User: The target is acyl carrier protein from Enterocloster: MRDNVFEKVADILRDVLDAPELPVTEDMTMEDVEDWDSVAQMTIMSALESEFKIELSLDKIVAMTSVRSIVDAVMNMKE

The starting antibody Fv, numbered sequentially along each chain, is: VH: QVQLVQSGAEVKKPGESVKVSCKASGYTFEYHEIHWVRQAPGQGLEWMGWIILALDLTQYNEKFKGRVTITADKSTSTAYMELSSLRSEDTAVYYCARMGKTRSYWGQGTTVTVSS VL: DIQMTQSPSSLSASVGDRVTITCKASQNIGNLLAWYQQKPGKAPKLLISSASTLQSGVPSRFSGSGSGTDFTLTISSLQPEDFATYFCQQLYLLPTTFGQGTKVEIK

Folding the sequences together gives this model.
């Protein structure tokens, strides 16, 4: 379950950041990837909402600055 | 492989409008913004605006305020740029592009000639 | 808007020469500068991103340096295929802006 969410999040990151070989880890943050700016962050959030059929509030989006926090947020919002 | 394929050359008269298409392939269309840039003969490049597809948000260079409209059709993976009230100085090659901080991909360009 | 000023506007050099093109931003843009090569009738091609990062498939004779306001593109040993116009671009603020270009002619 968590591993499936992680892989989907990683695939979204690779696609949005135009980095197909990006070695995504749970500790990876926006500061680790040059193309992961504010526009990319909002695009990632939109993609996550669509992929996982969830709705992310602004306060959650602001807190989702690492791969771990993204995966944790998605897991918390799923059953 | 990312590709951006633009519509063909246009010849227009002053006061008319032109709509250039940009068909994207090789990537998830809605995950990336599309920029529009033009280049007059013998001149440099000039940014016209962009669309952020995930947010359905557009921003324009104020130089073109009121004359440029950028749209997209996600079902056909196609972006559009429409320039209205054409003048002779709008004669240029118009490019669509994905421009990131570390990578860019450009369409082949669309020549628009405005002559009376 | 951020102005990008290139020097020189044109140059003529021999095969094997070292060529240096400069670009000056009207304000600090950090390292958010790209260099493009454009050949007649073709779309621009990205050579260098983030001031100094060479793009995949671009020959190692191309290099970029600088940060803040002053940036340099260097071609260490000019080749016949390097005949082109070169542009810098700032990606710090919208509207993203380009230098006026430097035309490199090979003698």

Advisor: Every structure and effect on binding here is a computational prediction, not a measurement.

User: The first mutant has heavy Leu57 to Asp and Arg103 to Lys. The leucine has no stable target contact, while the arginine rests against target Asp18 and hydrogen-bonds to its backbone. A help, a hindrance, or neither?

Advisor: A predicted help, so this becomes the parent sequence. Heavy Lys103 keeps the arginine's contacts, heavy Asp57 finds no lasting partner, and heavy Glu33 now meets target Val39. These contacts do not reveal which edit matters.

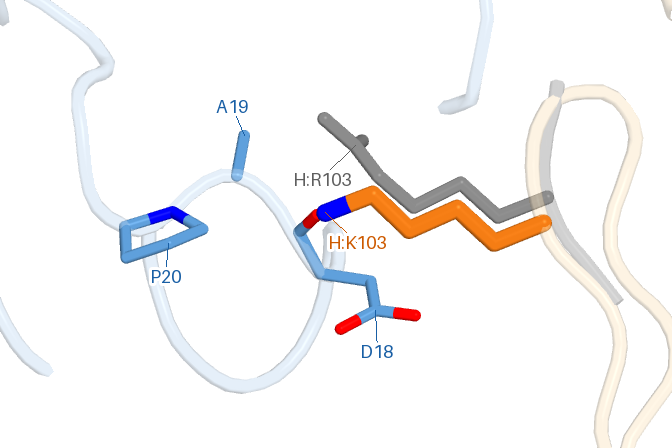
Heavy Arg103 to Lys, with the old side chain gray, the new one orange, and target Asp18, Ala19 and Pro20 blue. The close-ups each come from a single predicted structure, whose polar contacts are dashed; the text follows the consensus of the predictions, so the two can differ.

User: Next come heavy Ala54 to Ile, Gly100 to Arg and Lys101 to Arg. On the target, the alanine touches Thr43, the glycine grazes Asp35, and the lysine salt-bridges Asp37 while its backbone hydrogen-bonds to Asp35. True or false: this mutant outperforms the parent sequence.

Advisor: True, as modelled, and all three edits carry forward. Heavy Ile54 spans target Thr43 and Ser46, and heavy Arg100 hydrogen-bonds to target Val16's backbone. Heavy Arg101 keeps the Asp35 bond but trades the salt bridge for packing and a backbone bond at target Glu34. The longer reach at heavy 54 and 100 may explain the gain, though no edit is isolated.

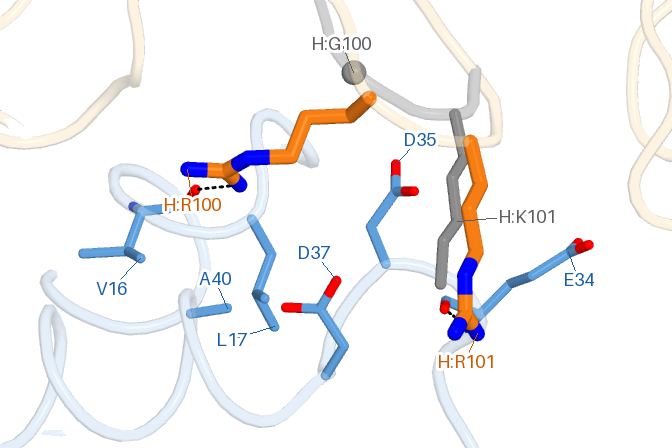
Heavy Gly100 to Arg and Lys101 to Arg, near target Val16, Glu34, Asp35 and Asp37.

User: Consider heavy Thr28 to Ile, Glu33 to Ile and Arg101 to Asn. The threonine hydrogen-bonds to target Asp15, the glutamate touches target Val39, and the arginine engages target Glu34 and Asp35. Is this a weaker binder?

Advisor: Yes, it is predicted to be far weaker. The isoleucines lie against the same partners, but the Asp15 hydrogen bond disappears. Heavy Asn101 keeps only the Asp35 bond, and heavy Tyr105 loses its bond to target Asp18. Shedding polar contacts on this acidic surface probably outweighs new packing between heavy Arg100 and target Asp35.

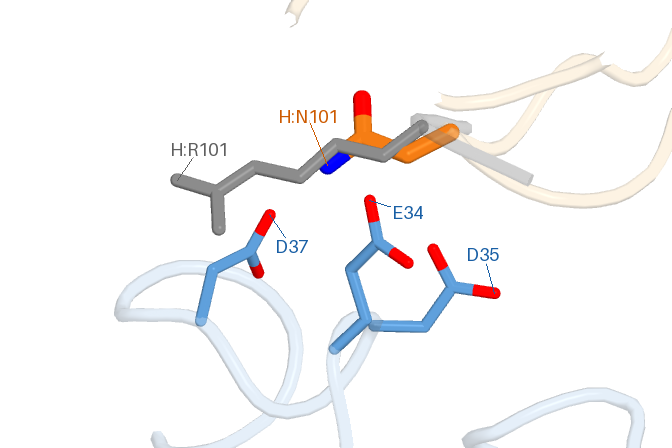
Heavy Arg101 to Asn beside target Glu34, Asp35 and Asp37.

User: Are heavy Tyr31 to Asp and light Ser50 to Asn bad news? The tyrosine lies across target Asp15, Val16, Thr43 and Ala47, and the serine hydrogen-bonds to target Glu34.

Advisor: Yes, predicted binding suffers greatly. The mutant cannot be placed reliably, so its contacts are unknown. Losing a ring that covers a helical patch, and adding negative charge near target Asp15, are plausible causes, though the light edit may contribute.

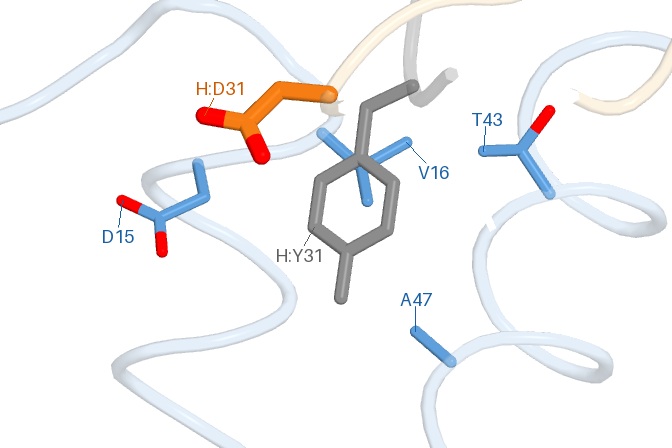
Heavy Tyr31 to Asp with target Asp15, Val16, Thr43 and Ala47.

User: Heavy Ile52 touches target Val39, and heavy Tyr105 hydrogen-bonds to target Asp18. Does combining Ile52 to Leu with Tyr105 to Gln hurt binding?

Advisor: Yes, badly, according to the prediction. Heavy Leu52 still meets Val39, but heavy Gln105 only brushes Asp18. New salt bridges, from heavy Arg101 to target Asp37 and heavy Lys103 to target Asp35, do not compensate. The missing tyrosine bond or leucine's different branching may be responsible.

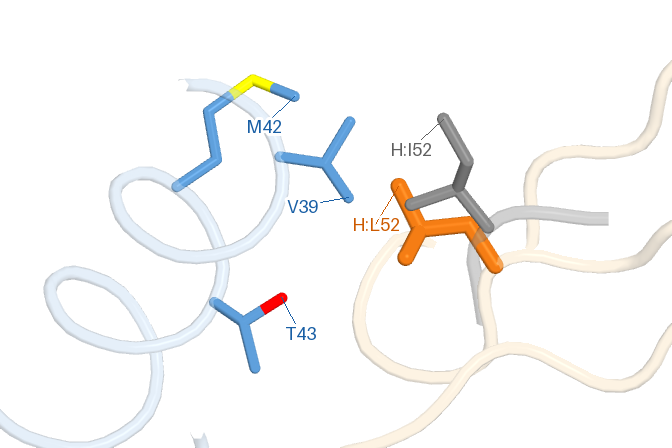
Heavy Ile52 to Leu near target Val39, Met42 and Thr43.

User: Heavy Tyr31 to Thr and Ile54 to Thr replace the ring on that helical patch and the side chain against target Thr43 and Ser46. Is there a gain in affinity?

Advisor: No, computed affinity falls sharply, and no trustworthy arrangement emerges. Threonines may be too small and polar to cover these helical surfaces.

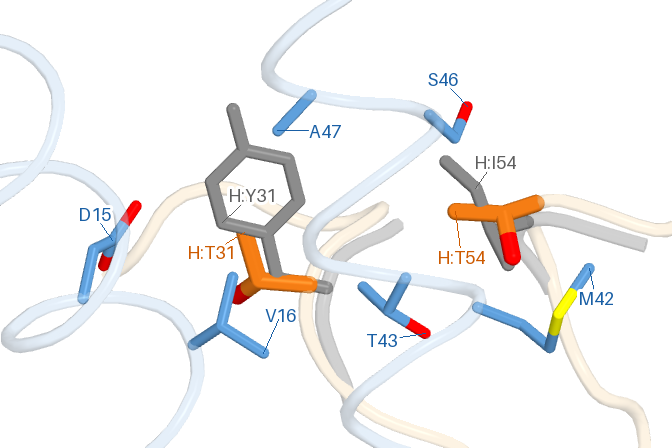
Heavy Tyr31 to Thr and Ile54 to Thr, with target Val16, Thr43, Ser46 and Ala47.

User: Take heavy Tyr31 to Arg, heavy Glu33 to Trp and light Ser50 to His. The original residues contact the target's helical patch, Val39 and Glu34, respectively. What is your verdict: help, hindrance, or neither?

Advisor: A large predicted hindrance, with the binding geometry unresolved. Arginine may be a poor substitute for a flat aromatic ring, and tryptophan may crowd target Val39, but the effects cannot be separated.

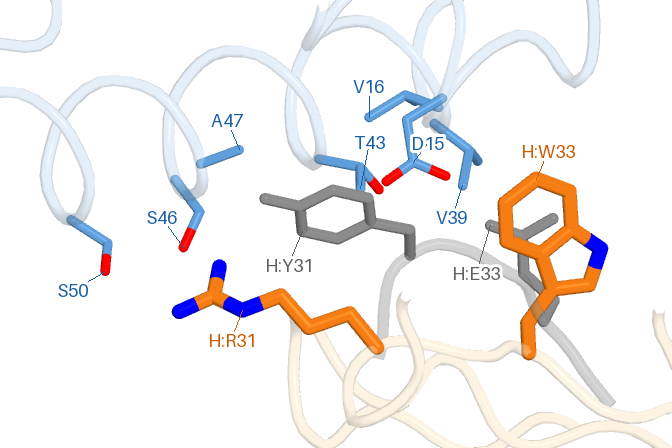
Heavy Tyr31 to Arg and Glu33 to Trp, overlaid on the parent's pose near target Asp15, Val16, Val39 and Thr43.

User: Now heavy Trp50 to Asp and Tyr105 to Arg. The tryptophan skims target Val39, and the tyrosine hydrogen-bonds to target Asp18. True or false: this beats the parent sequence.

Advisor: False, it is expected to fall far short. Heavy Asp50 has no persistent contact, and heavy Glu33 and Ile52 both leave Val39. Heavy Arg105 hardly reaches Asp18, and heavy Lys103 loses its bond there, although it and heavy Arg100 gain contacts with target Asp35. The tryptophan may support its neighbours around Val39, and opposite charge alone apparently does not secure Asp18.

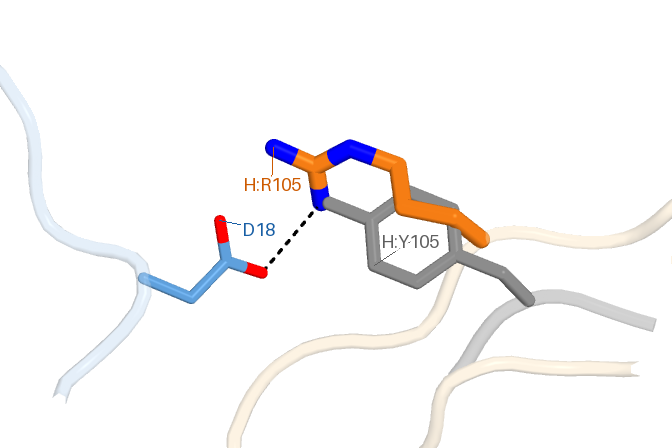
Heavy Tyr105 to Arg beside target Asp18.

User: What about heavy Ile54 to Lys and Arg101 to Lys? The isoleucine sits against target Thr43 and Ser46, and the arginine bonds with target Glu34 and Asp35. Does this weaken binding?

Advisor: No, predicted binding is stronger, in fact, and this becomes the parent sequence. Heavy Lys54 keeps both contacts, adds target Ala47 and hydrogen-bonds to target Ser50. Heavy Lys101 gives up Glu34 but keeps the Asp35 bond and regains the salt bridge to target Asp37. Lysine probably suits heavy 54 because its carbon chain can lie along the helix while its tip reaches a hydroxyl.

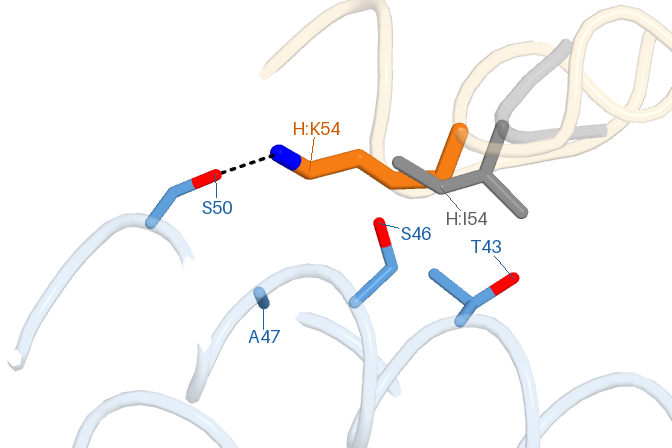
Heavy Ile54 to Lys with target Thr43, Ser46, Ala47 and Ser50.

User: Is heavy Lys101 to Arg with light Ser50 to His bad news? The lysine holds target Asp35 and Asp37, and the serine hydrogen-bonds to target Glu34.

Advisor: Yes, modelled binding suffers. Light His50 keeps the Glu34 bond and adds packing, while heavy Arg101 retains Asp35 but loses the Asp37 salt bridge. That loss is a likely cause, although the histidine could share the blame.

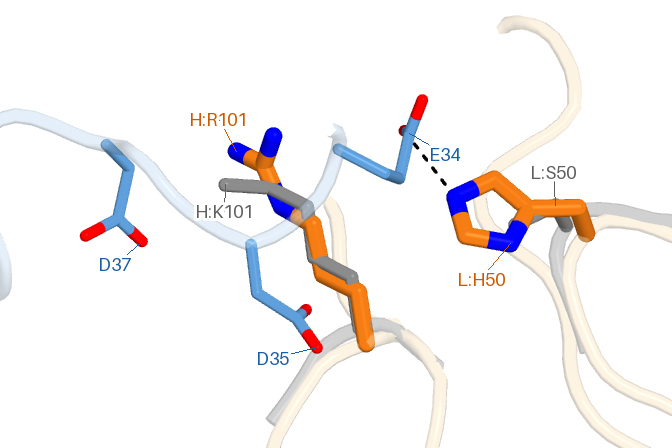
Heavy Lys101 to Arg and light Ser50 to His, near target Glu34, Asp35 and Asp37.

User: Heavy Tyr31 now covers target Asp15, Val16 and Ala47, and heavy Leu55 touches target Met42. Do Tyr31 to His and Leu55 to Trp hurt?

Advisor: Yes, predicted binding drops steeply, leaving no dependable structure to inspect. Histidine's smaller, more polar ring may cover the patch poorly, and tryptophan may be too bulky beside Met42.

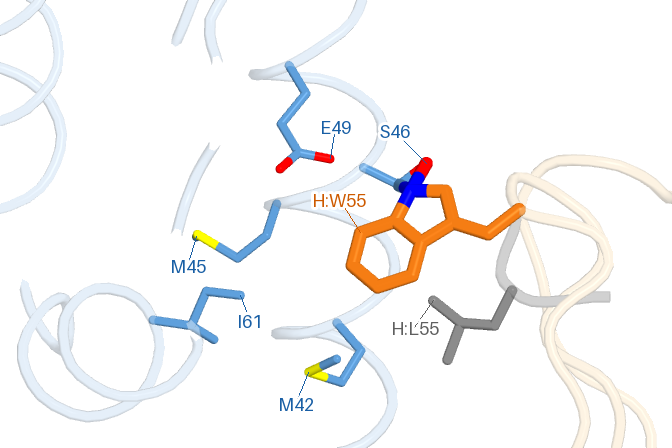
Heavy Leu55 to Trp near target Met42, Met45 and Ser46.

User: Try heavy Glu33 to Ile, Ile52 to Thr and Leu55 to Ile. The first two positions contact target Val39, and the third target Met42. Does affinity improve?

Advisor: No, expected affinity is much lower, and the antibody's placement is uncertain. Changing shape and polarity together may spoil the fit around these two hydrophobic target residues.

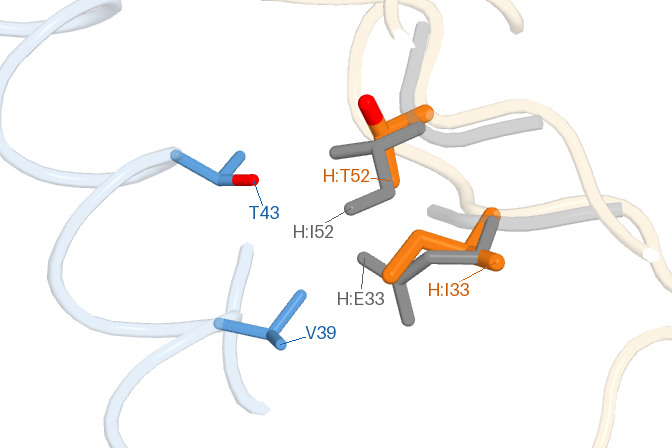
Heavy Glu33 to Ile and Ile52 to Thr, superimposed on the parent's pose beside target Val39 and Thr43.

User: Another mutant has heavy Thr28 to Val, His32 to Asn and Arg100 to Tyr. On the target, the threonine hydrogen-bonds to Asp15, the histidine to Asp15's backbone, and the arginine to Val16's backbone. The histidine also touches target Val16 and Asp18. Help, hindrance, or neither?

Advisor: A major hindrance in the prediction, with no convincing docked arrangement. Valine lacks threonine's hydroxyl, and the other edits may disturb neighbouring hydrogen bonds along the same stretch.

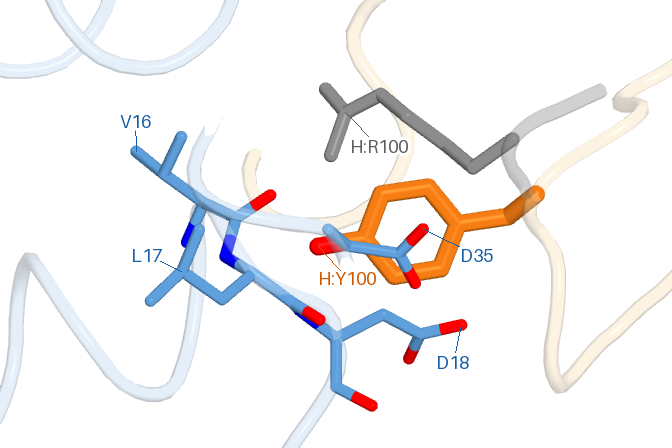
Heavy Arg100 to Tyr, laid onto the parent's pose near target Val16, Leu17, Asp18 and Asp35.

User: Heavy Ile52 to Pro and light Ser50 to Ala replace residues that contact target Val39 and Glu34, respectively. True or false: this outperforms the parent sequence.

Advisor: False, it is predicted to do far worse. Heavy Pro52 and Glu33 both lose hold of Val39, and light Ala50 merely grazes Glu34. Lost packing and the missing serine hydrogen bond probably outweigh a new bond from heavy His32 to target Asp15.

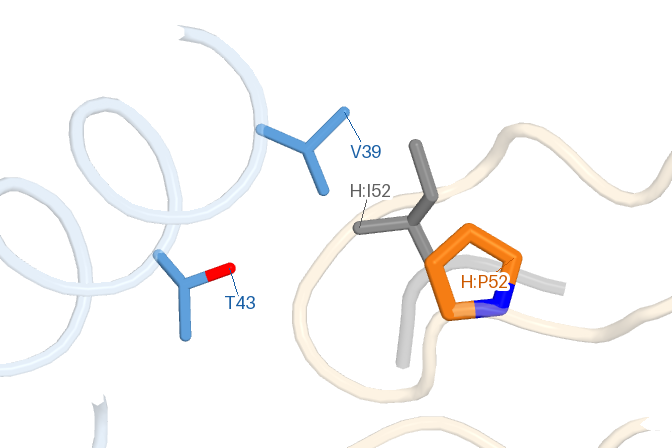
Heavy Ile52 to Pro beside target Val39 and Thr43.

User: Heavy Glu33 rests against target Val39, and heavy Leu55 against target Met42. Would Glu33 to Phe with Leu55 to Val make a weaker binder?

Advisor: Yes, a much weaker one, as computed. Heavy Phe33 still touches Val39, heavy Val55 meets target Met42 and Thr43, and heavy Lys103 adds packing against target Asp18. The contacts do not explain the drop.

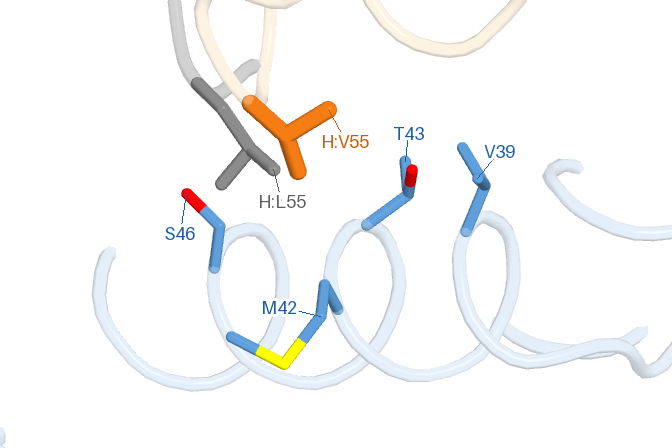
Heavy Leu55 to Val with target Val39, Met42, Thr43 and Ser46.

User: Which design is best overall?

Advisor: The best predicted design is: VH: QVQLVQSGAEVKKPGESVKVSCKASGYTFEYHEIHWVRQAPGQGLEWMGWIILKLDDTQYNEKFKGRVTITADKSTSTAYMELSSLRSEDTAVYYCARMRKTKSYWGQGTTVTVSS VL: DIQMTQSPSSLSASVGDRVTITCKASQNIGNLLAWYQQKPGKAPKLLISSASTLQSGVPSRFSGSGSGTDFTLTISSLQPEDFATYFCQQLYLLPTTFGQGTKVEIK

It carries heavy Ala54 to Lys, Leu57 to Asp, Gly100 to Arg and Arg103 to Lys, with heavy 101 back at its original lysine. Its interface is confidently modelled, and its predicted binding is far better than the starting design's.

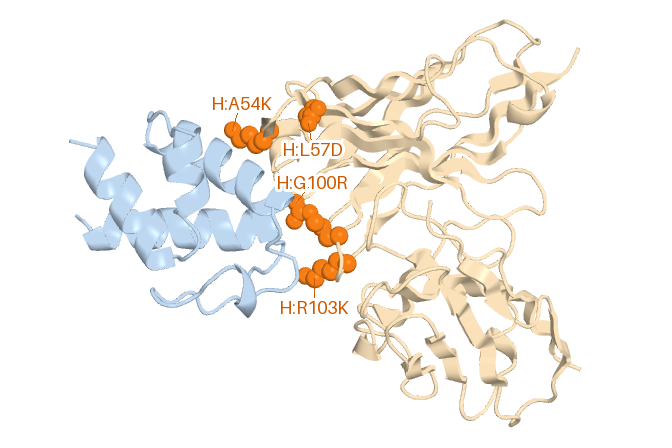
The final complex, with the target pale blue, the binder pale orange, and side chains that differ from the start as orange spheres.

User: What does this target want from a binder?

Advisor: The predictions favor positive charges and hydrogen-bond donors facing its acidic loop residues. Heavy Arg98, Lys103 and Tyr105 hold target Asp18. Heavy Lys101, heavy Thr102 and light Ser50 share target Glu34, Asp35 and Asp37.

On the helices, they favor aromatic heavy Tyr31 over target Val16 and Ala47, with heavy Thr28, His32 and Arg100 supplying hydrogen bonds around target Asp15 and Val16. Heavy 54 suits a long side chain with a polar tip that reaches target Ser50. Hydrophobic heavy Trp50, Ile52 and Leu55, together with heavy Glu33, cover target Val39 and Met42.

They argue against replacing heavy Tyr31, Glu33, Ile52, Leu55 or Tyr105, or light Ser50, even with similar residues. Every mutant that does so fares worse, although each carries several edits, so individual blame remains an inference.